# Substitutions in an antibody Fv directed at MntR

The target is MntR, a bacterial transcriptional regulator. Its site is a largely helical surface with many charged side chains, and the binder is an antibody Fv with a heavy and a light chain.

Target sequence: MPDSLSASKQDYLETILDFSQETGVARSVDIARTLGVSRASVNKSLGALRDSGLVEHEHYGNIRLTTVGLKMARAVRARHNALKMFLTEILGVDEETAEHDACRMEHAISRTTAQKLEEYLASLKK

Starting design: VH: EVQLVESGGGLVQPGRSLRLSCTTSGFAFSFAHMSWFRQAPGKGLEWVGFILNKKMGYTAEYAAFVKGRFTISRDDSRSIAYLQMTSLKPEDTAVYYCSRHPLYNPQGDYWGQGTLVTVSS VL: DILMTQTPLSLSVTPGQPASISCKSSQSLLNVLGTTALYWYLQKPGQSPQLLIYEASNRASGVPERFSGSGSGTDFTLKIRRVEAEDVGVYYCMQTVQAQRTFGQGTKVEIK

Predicted structure:
């Protein structure tokens, strides 16, 4: 599921999720600024994501995650959260370092490894 | 251990400017979003604005009644959020609170103790 | 902007009795992510606000089980099963569906 989508497209989904959560809307200018890419590149990638059924365009140029797109974006976020929890709670890494490391590690581990990590962390809580 | 402390409040004449600081510790400030709220004496809470983290381009949004007069900024190296207020009016008299919005936690789970701004002749 | 209306604005409760506070919004608080962006805060006398309930029904860390939130769409309720002396203060609902956050007017809860 998340592993079948390119890392670049996963970053788009995560960015759309973040702006949708924080401001209620996701716009191509915000995505371009956040990802450091041209507006043309954003438009092309959004087109591919729409064709894959992961996003839709709303009125006024707003971008929305579909049900499938939302599930994929949340899976990427869950992987990040599990890594950060492991680094802070198990290894005692400070919050800022753990955030930086988790962001990089989430590209390097498989879905299977992330799932096992989530299960391990859940087993430590009552 | 999470702490937020507002400072910079005081008595100021209408039309003048004032900068509030929100000094934080105990969490990863650079990844959190930060919000400002206010409460006039004897009145309810009002949202003033927020500033998002660096990853989201430091995007800021403001309540209509302060837009154009107030600016929110942040210094991630010092873990401080700022509220720059200009063209102050008596209606801006309030206790001003900063609050954190961590990346993975509920909005407003920690608030500062507030700083009073009084705008009066 | 989304208008948030709380009722009642003031509530006197005998200790040990239940309390219920309504929050109604001028439009749905279901955000584009499928979550209900409704929050409840308590401001005790002389204190800063504290988070009680997030996303309509989830208790924040350290909040006693006597507090519960419910509702969807435009109608929301905060309930205190058995009010204690420490529960006095002003209760606020807030929405985050839009960047423009808005609060209800507040409900002052007092002990008889």
């Amino acid at each position: 599921m998340p592993d079948s989508l390119s890392a670049s497209k996963q970053d788009y989904l995560e960015t759309i999720l973040d702006f949708s959560q924080e401001t209620g809307v996701a716009r191509s200018v915000d995505i371009a600024r956040t990802l450091g890419v041209s507006r043309a590149s954003v438009n092309k990638s959004l087109g591919a994501l729409r064709d894959s059924g992961l996003v839709e365009h709303e009125h006024y140029g707003n971008i929305r995650l579909t049900t499938v797109g939302l599930k994929m974006a949340r899976a990427v976020r869950a992987r990040h959260n599990a890594l950060k929890m492991f680094l802070t709670e198990i290894l005692g890494v400070d919050e800022e370092t753990a955030e930086h490391d988790a962001c990089r590690m989430e590209h390097a581990i498989s879905r299977t490894t992330a799932q096992k990590l989530e299960e391990y962390l859940a087993s430590l809580k009552k | 251990e999470v702490q937020l402390v507002e400072s910079g409040g005081g008595l100021v004449q209408p039309g003048r400017s004032l900068r509030l600081s929100c000094t934080t510790s105990g969490f990863a400030f650079s990844f959190a979003h930060m919000s400002w709220f206010r409460q006039a004496p004897g009145k309810g809470l009002e949202w003033v604005g927020f500033i998002l983290n660096k990853k989201m381009g430091y995007t800021a949004e403001y309540a209509a009644f302060v837009k154009g007069r107030f600016t929110i900024s942040r210094d991630d190296s010092r873990s401080i959020a700022y509220l720059q207020m200009t063209s102050l009016k008596p209606e801006d008299t309030a206790v001003y609170y900063c609050s954190r919005h961590p990346l993975y936690n509920p909005q407003g789970d920690y608030w500062g103790q507030g700083t009073l701004v009084t705008v009066s002749s | 902007d989304i208008l948030m209306t709380q009722t009642p604005l003031s509530l006197s409760v005998t200790p040990g009795q239940p309390a219920s506070i309504s929050c109604k919004s001028s439009q749905s608080l279901l955000n584009v992510l499928g979550t209900t962006a409704l929050y409840w805060y308590l401001q005790k006398p002389g204190q800063s606000p504290q988070l009680l309930i997030y996303e309509a029904s989830n208790r924040a860390s350290g909040v006693p089980e006597r507090f519960s939130g419910s509702g969807s769409g435009t109608d929301f309720t905060l309930k205190i099963r058995r009010v204690e002396a420490e529960d006095v203060g002003v209760y606020y609902c807030m929405q985050t569906v839009q960047a423009q956050r808005t609060f209800g007017q507040g409900t002052k809860v007092e002990i008889k």

Residues are numbered sequentially along each chain, not by an antibody scheme. All structures here are modelled, so every effect on binding is a prediction rather than a measurement.

In the starting design, both chains meet around target Glu22 and Thr23. The first light-chain loop lies near target Ser20 and Arg64, while the first heavy-chain loop reaches the target's acidic Glu95, Glu96 and Glu99.

## 1. Light position 97

Changing light valine 97 to leucine is predicted to be neutral. Either side chain only grazes target Thr23 and Gly24, so the extra carbon apparently finds little to pack against. The starting design is kept.

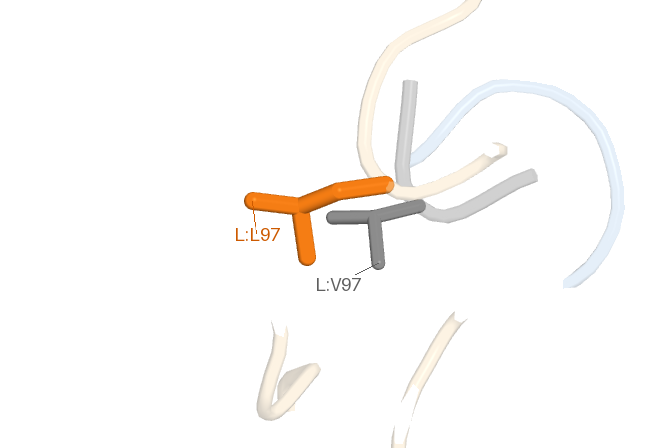
Light valine 97 to leucine, with the old side chain gray and the new one orange; target residues, blue in other close-ups, are too distant to be drawn. Each close-up shows one of several predicted models, with close polar atoms joined by dashes; the text counts only contacts that most of the models share.

## 2. Heavy positions 101 and 107, light position 101

This variant combines heavy histidine 101 to valine, heavy glutamine 107 to serine and light arginine 101 to valine, and is predicted to be neutral. The valines give up the histidine's hydrogen bond to target Glu22 and the arginine's to its backbone. Heavy position 107 has no lasting contact in either form.

Elsewhere, packing shifts and salt bridges form from heavy Lys55 to target Glu99 and from heavy Glu61 to target Arg27. These may offset the losses. The substitutions are not retained.

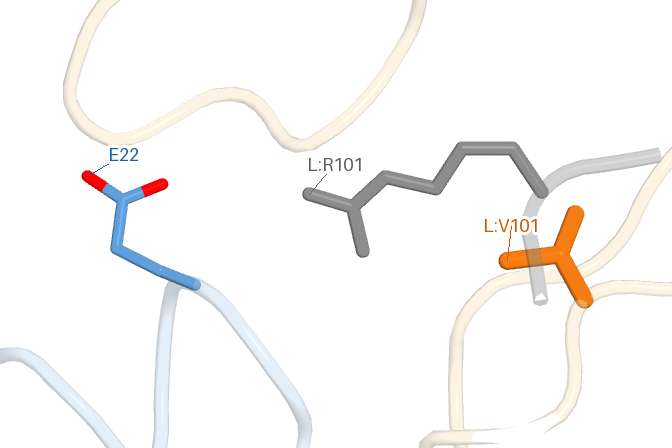
Light arginine 101 to valine, shown with target Glu22.

## 3. Heavy position 55, light positions 97 and 101

Together, heavy lysine 55 to isoleucine, light valine 97 to leucine and light arginine 101 to lysine are predicted to be deleterious. Heavy Lys55 forms a salt bridge with target Asp18, though near the like charge of target Arg77, whereas isoleucine merely brushes target Thr34. Light Lys101 preserves the hydrogen bond to the target Glu22 backbone, and light Leu97, neutral alone, remains peripheral. The lost salt bridge is a plausible cause, but is not tested separately. The starting design stands.

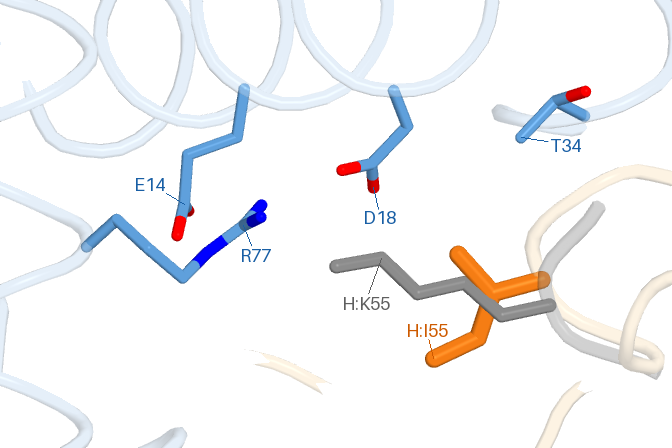
Heavy lysine 55 to isoleucine, with target Glu14, Asp18, Thr34 and Arg77.

## 4. Heavy position 30, light positions 35 and 99

The combination of heavy serine 30 to asparagine, light threonine 35 to tryptophan and light alanine 99 to serine is predicted to be deleterious and is dropped. Heavy Asn30 loses the serine's hydrogen bond to target Glu96. Light Ala99 packs against target Thr23 and bonds to it backbone to backbone, while serine makes only glancing contact. Light Trp35 gains packing against target Gln21 and Arg74, but this seems insufficient to replace the lost hydrogen bonds.

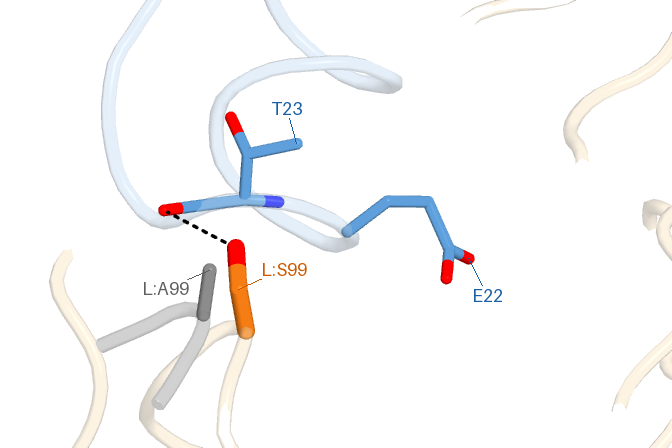
Light alanine 99 to serine, beside target Glu22 and Thr23.

## 5. Light position 33

On its own, light leucine 33 to asparagine is predicted to be neutral. Leucine rests against target Leu17, Ser20 and Gln21, and asparagine trades that packing for a hydrogen bond to Gln21. Both keep a backbone hydrogen bond to target Arg74, which may explain why the position tolerates either chemistry. Leucine stays.

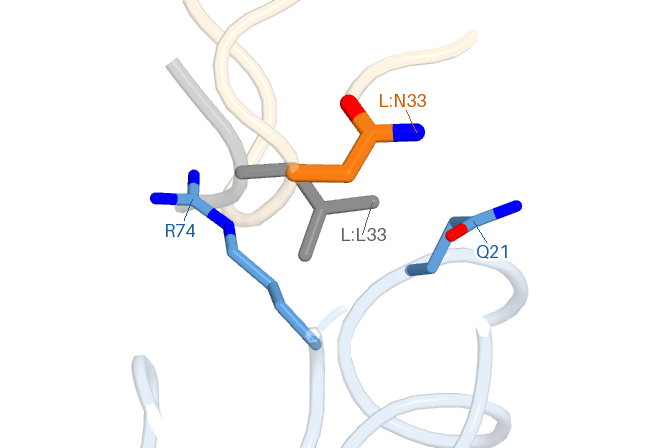
Light leucine 33 to asparagine, with target Gln21 and Arg74 and the old binder overlaid on the new pose.

## 6. Light position 32

The substitution of light valine 32 to methionine is predicted to be neutral. Both residues lie against target Ser20 and Arg64, so the longer, flexible side chain gains no new partner. It is not carried forward.

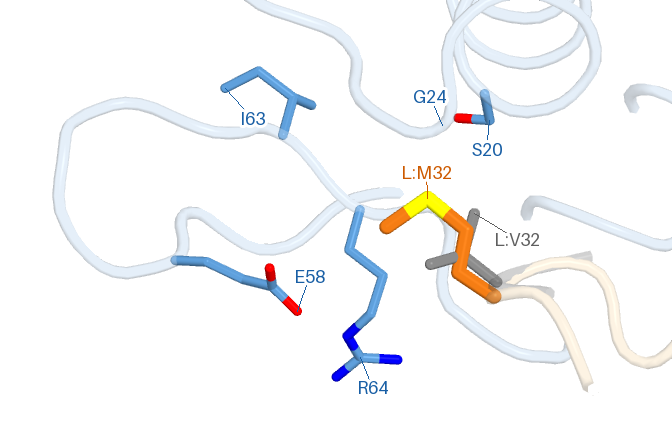
Light valine 32 to methionine, among target Ser20, Gly24, Glu58, Ile63 and Arg64.

## 7. Heavy positions 33, 56 and 57

A variant carrying heavy histidine 33 to arginine, methionine 56 to arginine and glycine 57 to tryptophan is predicted to be deleterious. Heavy Arg33 and Arg56 form salt bridges with target Glu22 and Asp18, respectively, where their predecessors only packed. Heavy Trp57 lies against target Arg33 and Thr34 and hydrogen-bonds to the backbone of that arginine, which glycine hardly reaches.

These gains do not explain the outcome. Fitting bulky or charged groups into the interface may carry a cost that contacts do not reveal. The starting design remains the best design so far.

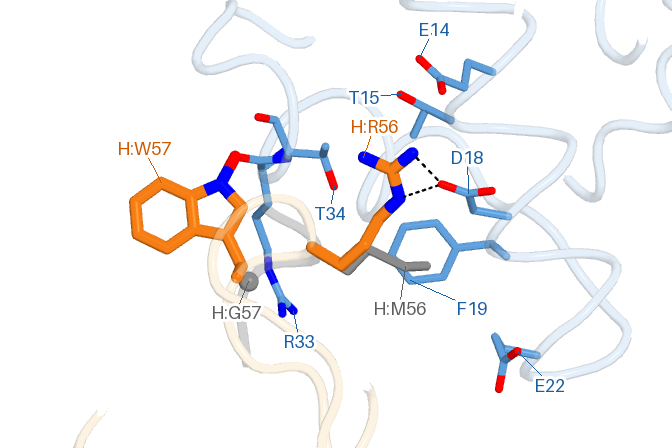
Heavy methionine 56 to arginine and glycine 57 to tryptophan, with target residues including Asp18, Phe19, Glu22, Arg33 and Thr34.

## 8. Heavy position 52

Heavy leucine 52 to methionine is predicted to be neutral. Methionine keeps the contact with target Glu22 and extends to target Phe19, but nearby heavy Met56 loses its own contact with Glu22. Packing appears to be redistributed rather than improved, and leucine is kept.

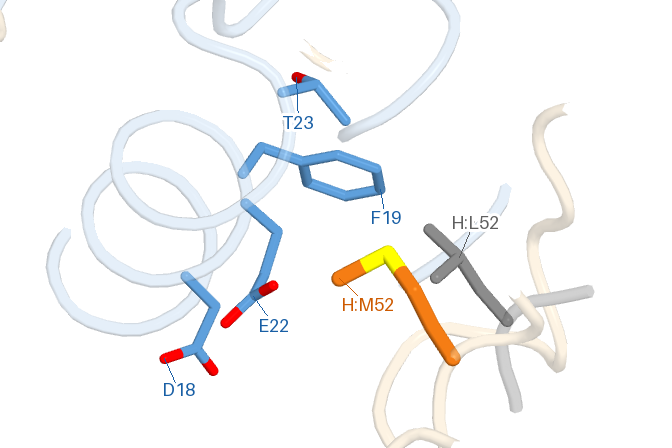
Heavy leucine 52 to methionine, near target Asp18, Phe19, Glu22 and Thr23.

## 9. Light position 32

Changing light valine 32 to isoleucine is predicted to be neutral. Isoleucine still meets target Ser20 but no longer packs against target Arg64, suggesting that valine's contact with the arginine contributes little. The substitution is not adopted.

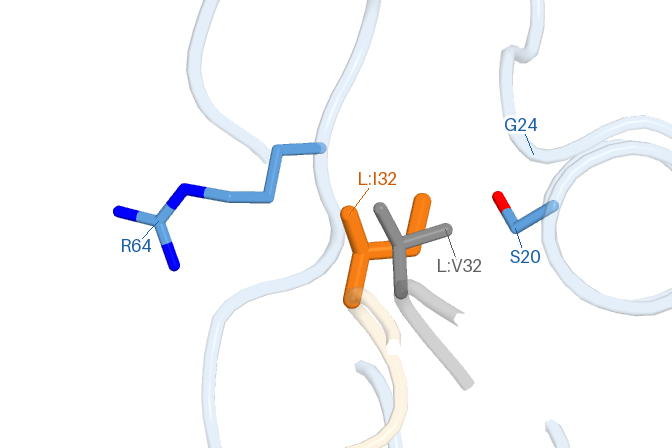
Light valine 32 to isoleucine, with target Ser20, Gly24 and Arg64.

## 10. Light position 32

Light valine 32 to tyrosine is predicted to be beneficial. Tyrosine retains the packing against target Ser20 and Arg64, extends it to target Leu65, and forms hydrogen bonds with Ser20 and the Leu65 backbone. Since methionine and isoleucine make no clear difference here, the gain probably reflects more than added bulk: a rigid ring can pack while presenting a hydroxyl to polar partners. This variant becomes the best design so far.

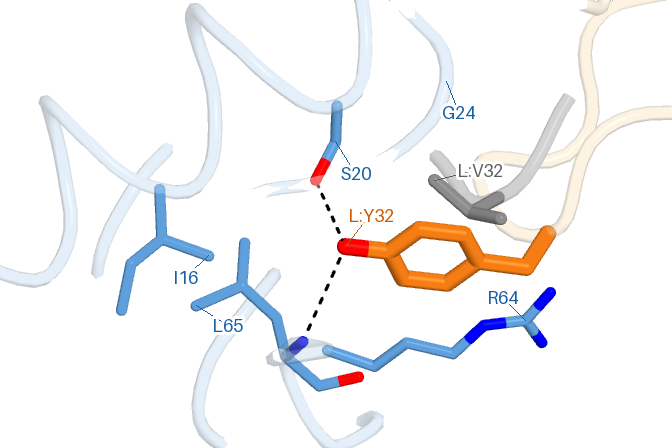
Light valine 32 to tyrosine, among target Ile16, Ser20, Gly24, Arg64 and Leu65.

## 11. Heavy positions 33, 103 and 105

Added to light Tyr32, the set of heavy histidine 33 to asparagine, leucine 103 to proline and asparagine 105 to glutamate is predicted to be beneficial. Heavy Asn33 keeps the histidine's packing against target Glu22 and adds a hydrogen bond, an amide being a suitable donor for a carboxylate. Heavy position 103 has no persistent contact before or after, and heavy Glu105 comes just within reach of target Glu22.

The unchanged heavy Pro106 now packs against that glutamate too, perhaps because its loop settles differently. No single substitution can be credited, and all three enter the best design so far.

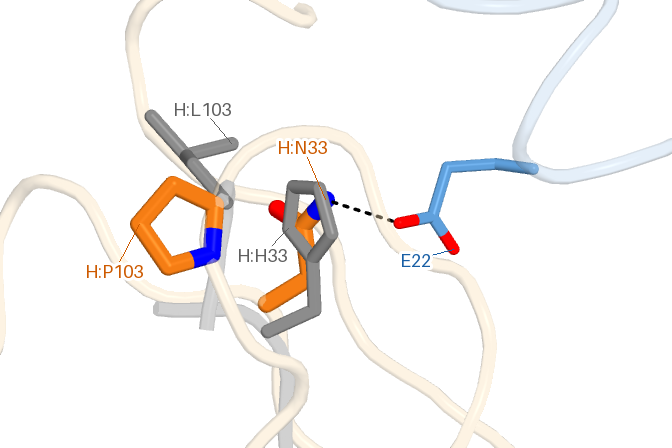
Heavy histidine 33 to asparagine and leucine 103 to proline, with target Glu22.

## 12. Heavy position 57

Against the updated design, heavy glycine 57 to alanine is predicted to be neutral. Glycine skims target Arg33 and Thr34, whereas alanine packs against the arginine and bonds to it through its own backbone. Meanwhile, heavy Ala28 loses contact with target Glu95, and heavy Phe31 exchanges target Glu96 for Lys84. These changes may cancel out, and glycine is retained.

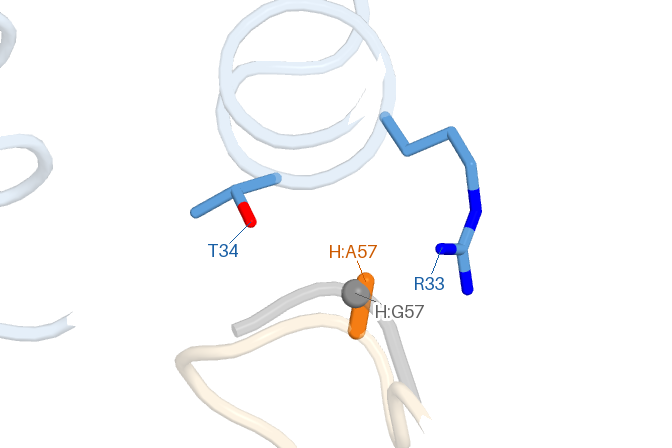
Heavy glycine 57 to alanine, beside target Arg33 and Thr34.

## 13. Heavy positions 31 and 107, light position 98

Combining heavy phenylalanine 31 to tyrosine, heavy glutamine 107 to glutamate and light glutamine 98 to threonine is predicted to be deleterious. Heavy Tyr31 keeps the ring's packing and adds hydrogen bonds to the backbone of target Glu95 and Glu96. Light position 98 remains marginal to the interface.

Heavy Glu107, replacing a residue without stable contacts, puts a negative charge near target Glu22, and heavy Asn33 and Leu52 both lose their packing there. Charge repulsion is a reasonable, though unproven, explanation. The variant is set aside.

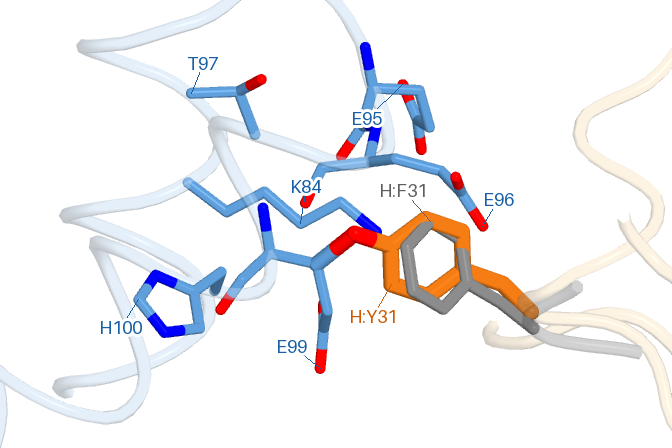
Heavy phenylalanine 31 to tyrosine, with target residues including Lys84, Glu95, Glu96 and Glu99.

## 14. Light position 98

Made alone, light glutamine 98 to threonine is predicted to be neutral and is not kept. Neither residue makes more than faint contact with target Thr23. This points to the heavy-chain substitutions as the likelier source of the loss in variant 13.

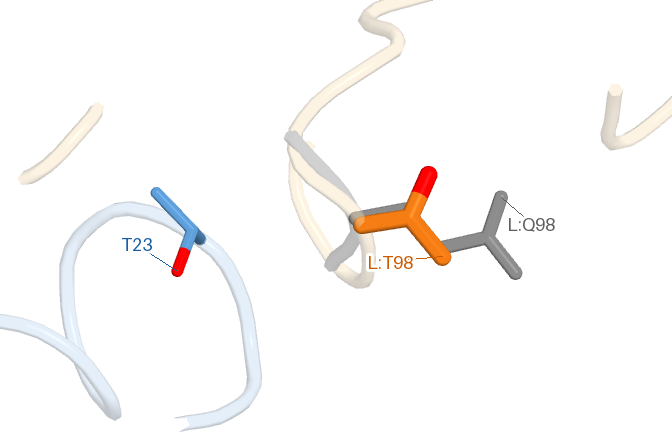
Light glutamine 98 to threonine, near target Thr23.

## The resulting design

The best design overall is variant 11, which carries light Tyr32 and heavy Asn33, Pro103 and Glu105. It is predicted to be a large improvement on the starting design, and its interface is modelled with confidence.

Final design: VH: EVQLVESGGGLVQPGRSLRLSCTTSGFAFSFANMSWFRQAPGKGLEWVGFILNKKMGYTAEYAAFVKGRFTISRDDSRSIAYLQMTSLKPEDTAVYYCSRHPPYEPQGDYWGQGTLVTVSS VL: DILMTQTPLSLSVTPGQPASISCKSSQSLLNYLGTTALYWYLQKPGQSPQLLIYEASNRASGVPERFSGSGSGTDFTLKIRRVEAEDVGVYYCMQTVQAQRTFGQGTKVEIK

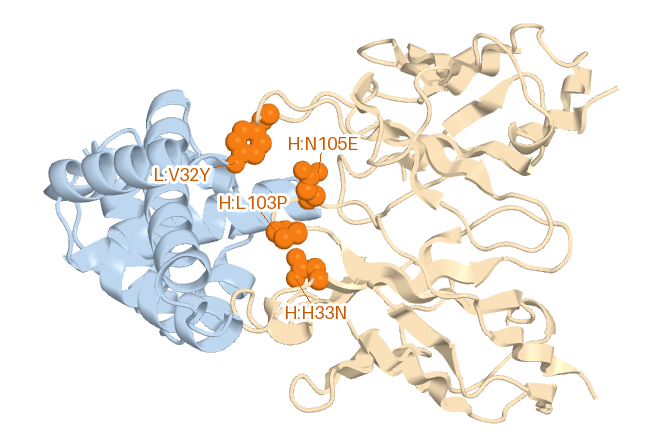
The final complex, with the target pale blue, the binder pale orange and side chains that differ from the start as orange spheres.

## What the predictions favor at this site

The clearest preference is for tyrosine at light position 32, where it combines packing with hydrogen bonds to target Ser20 and the Leu65 backbone. Beside it, light position 33 accepts leucine or asparagine while its backbone holds target Arg74.

Around target Glu22, the predictions favor a design with hydrogen-bond donors at heavy Asn33 and His101, a positive charge at light Arg101, and nonpolar packing from heavy Leu52, Met56 and Pro106, although not every contact appears essential. Aromatic heavy Phe31, Phe50 and Tyr104 cover the target's acidic patch, Thr23 and Arg77, respectively.

Evidence on what to avoid comes from combined substitutions and is less certain. The predictions favor keeping the small heavy Ser30 and light Ala99 with their hydrogen bonds, and the positive heavy Lys55 near target carboxylates. They disfavor loading heavy positions 33, 56 and 57 with large side chains at once, and probably an acidic residue at heavy position 107, close to target Glu22.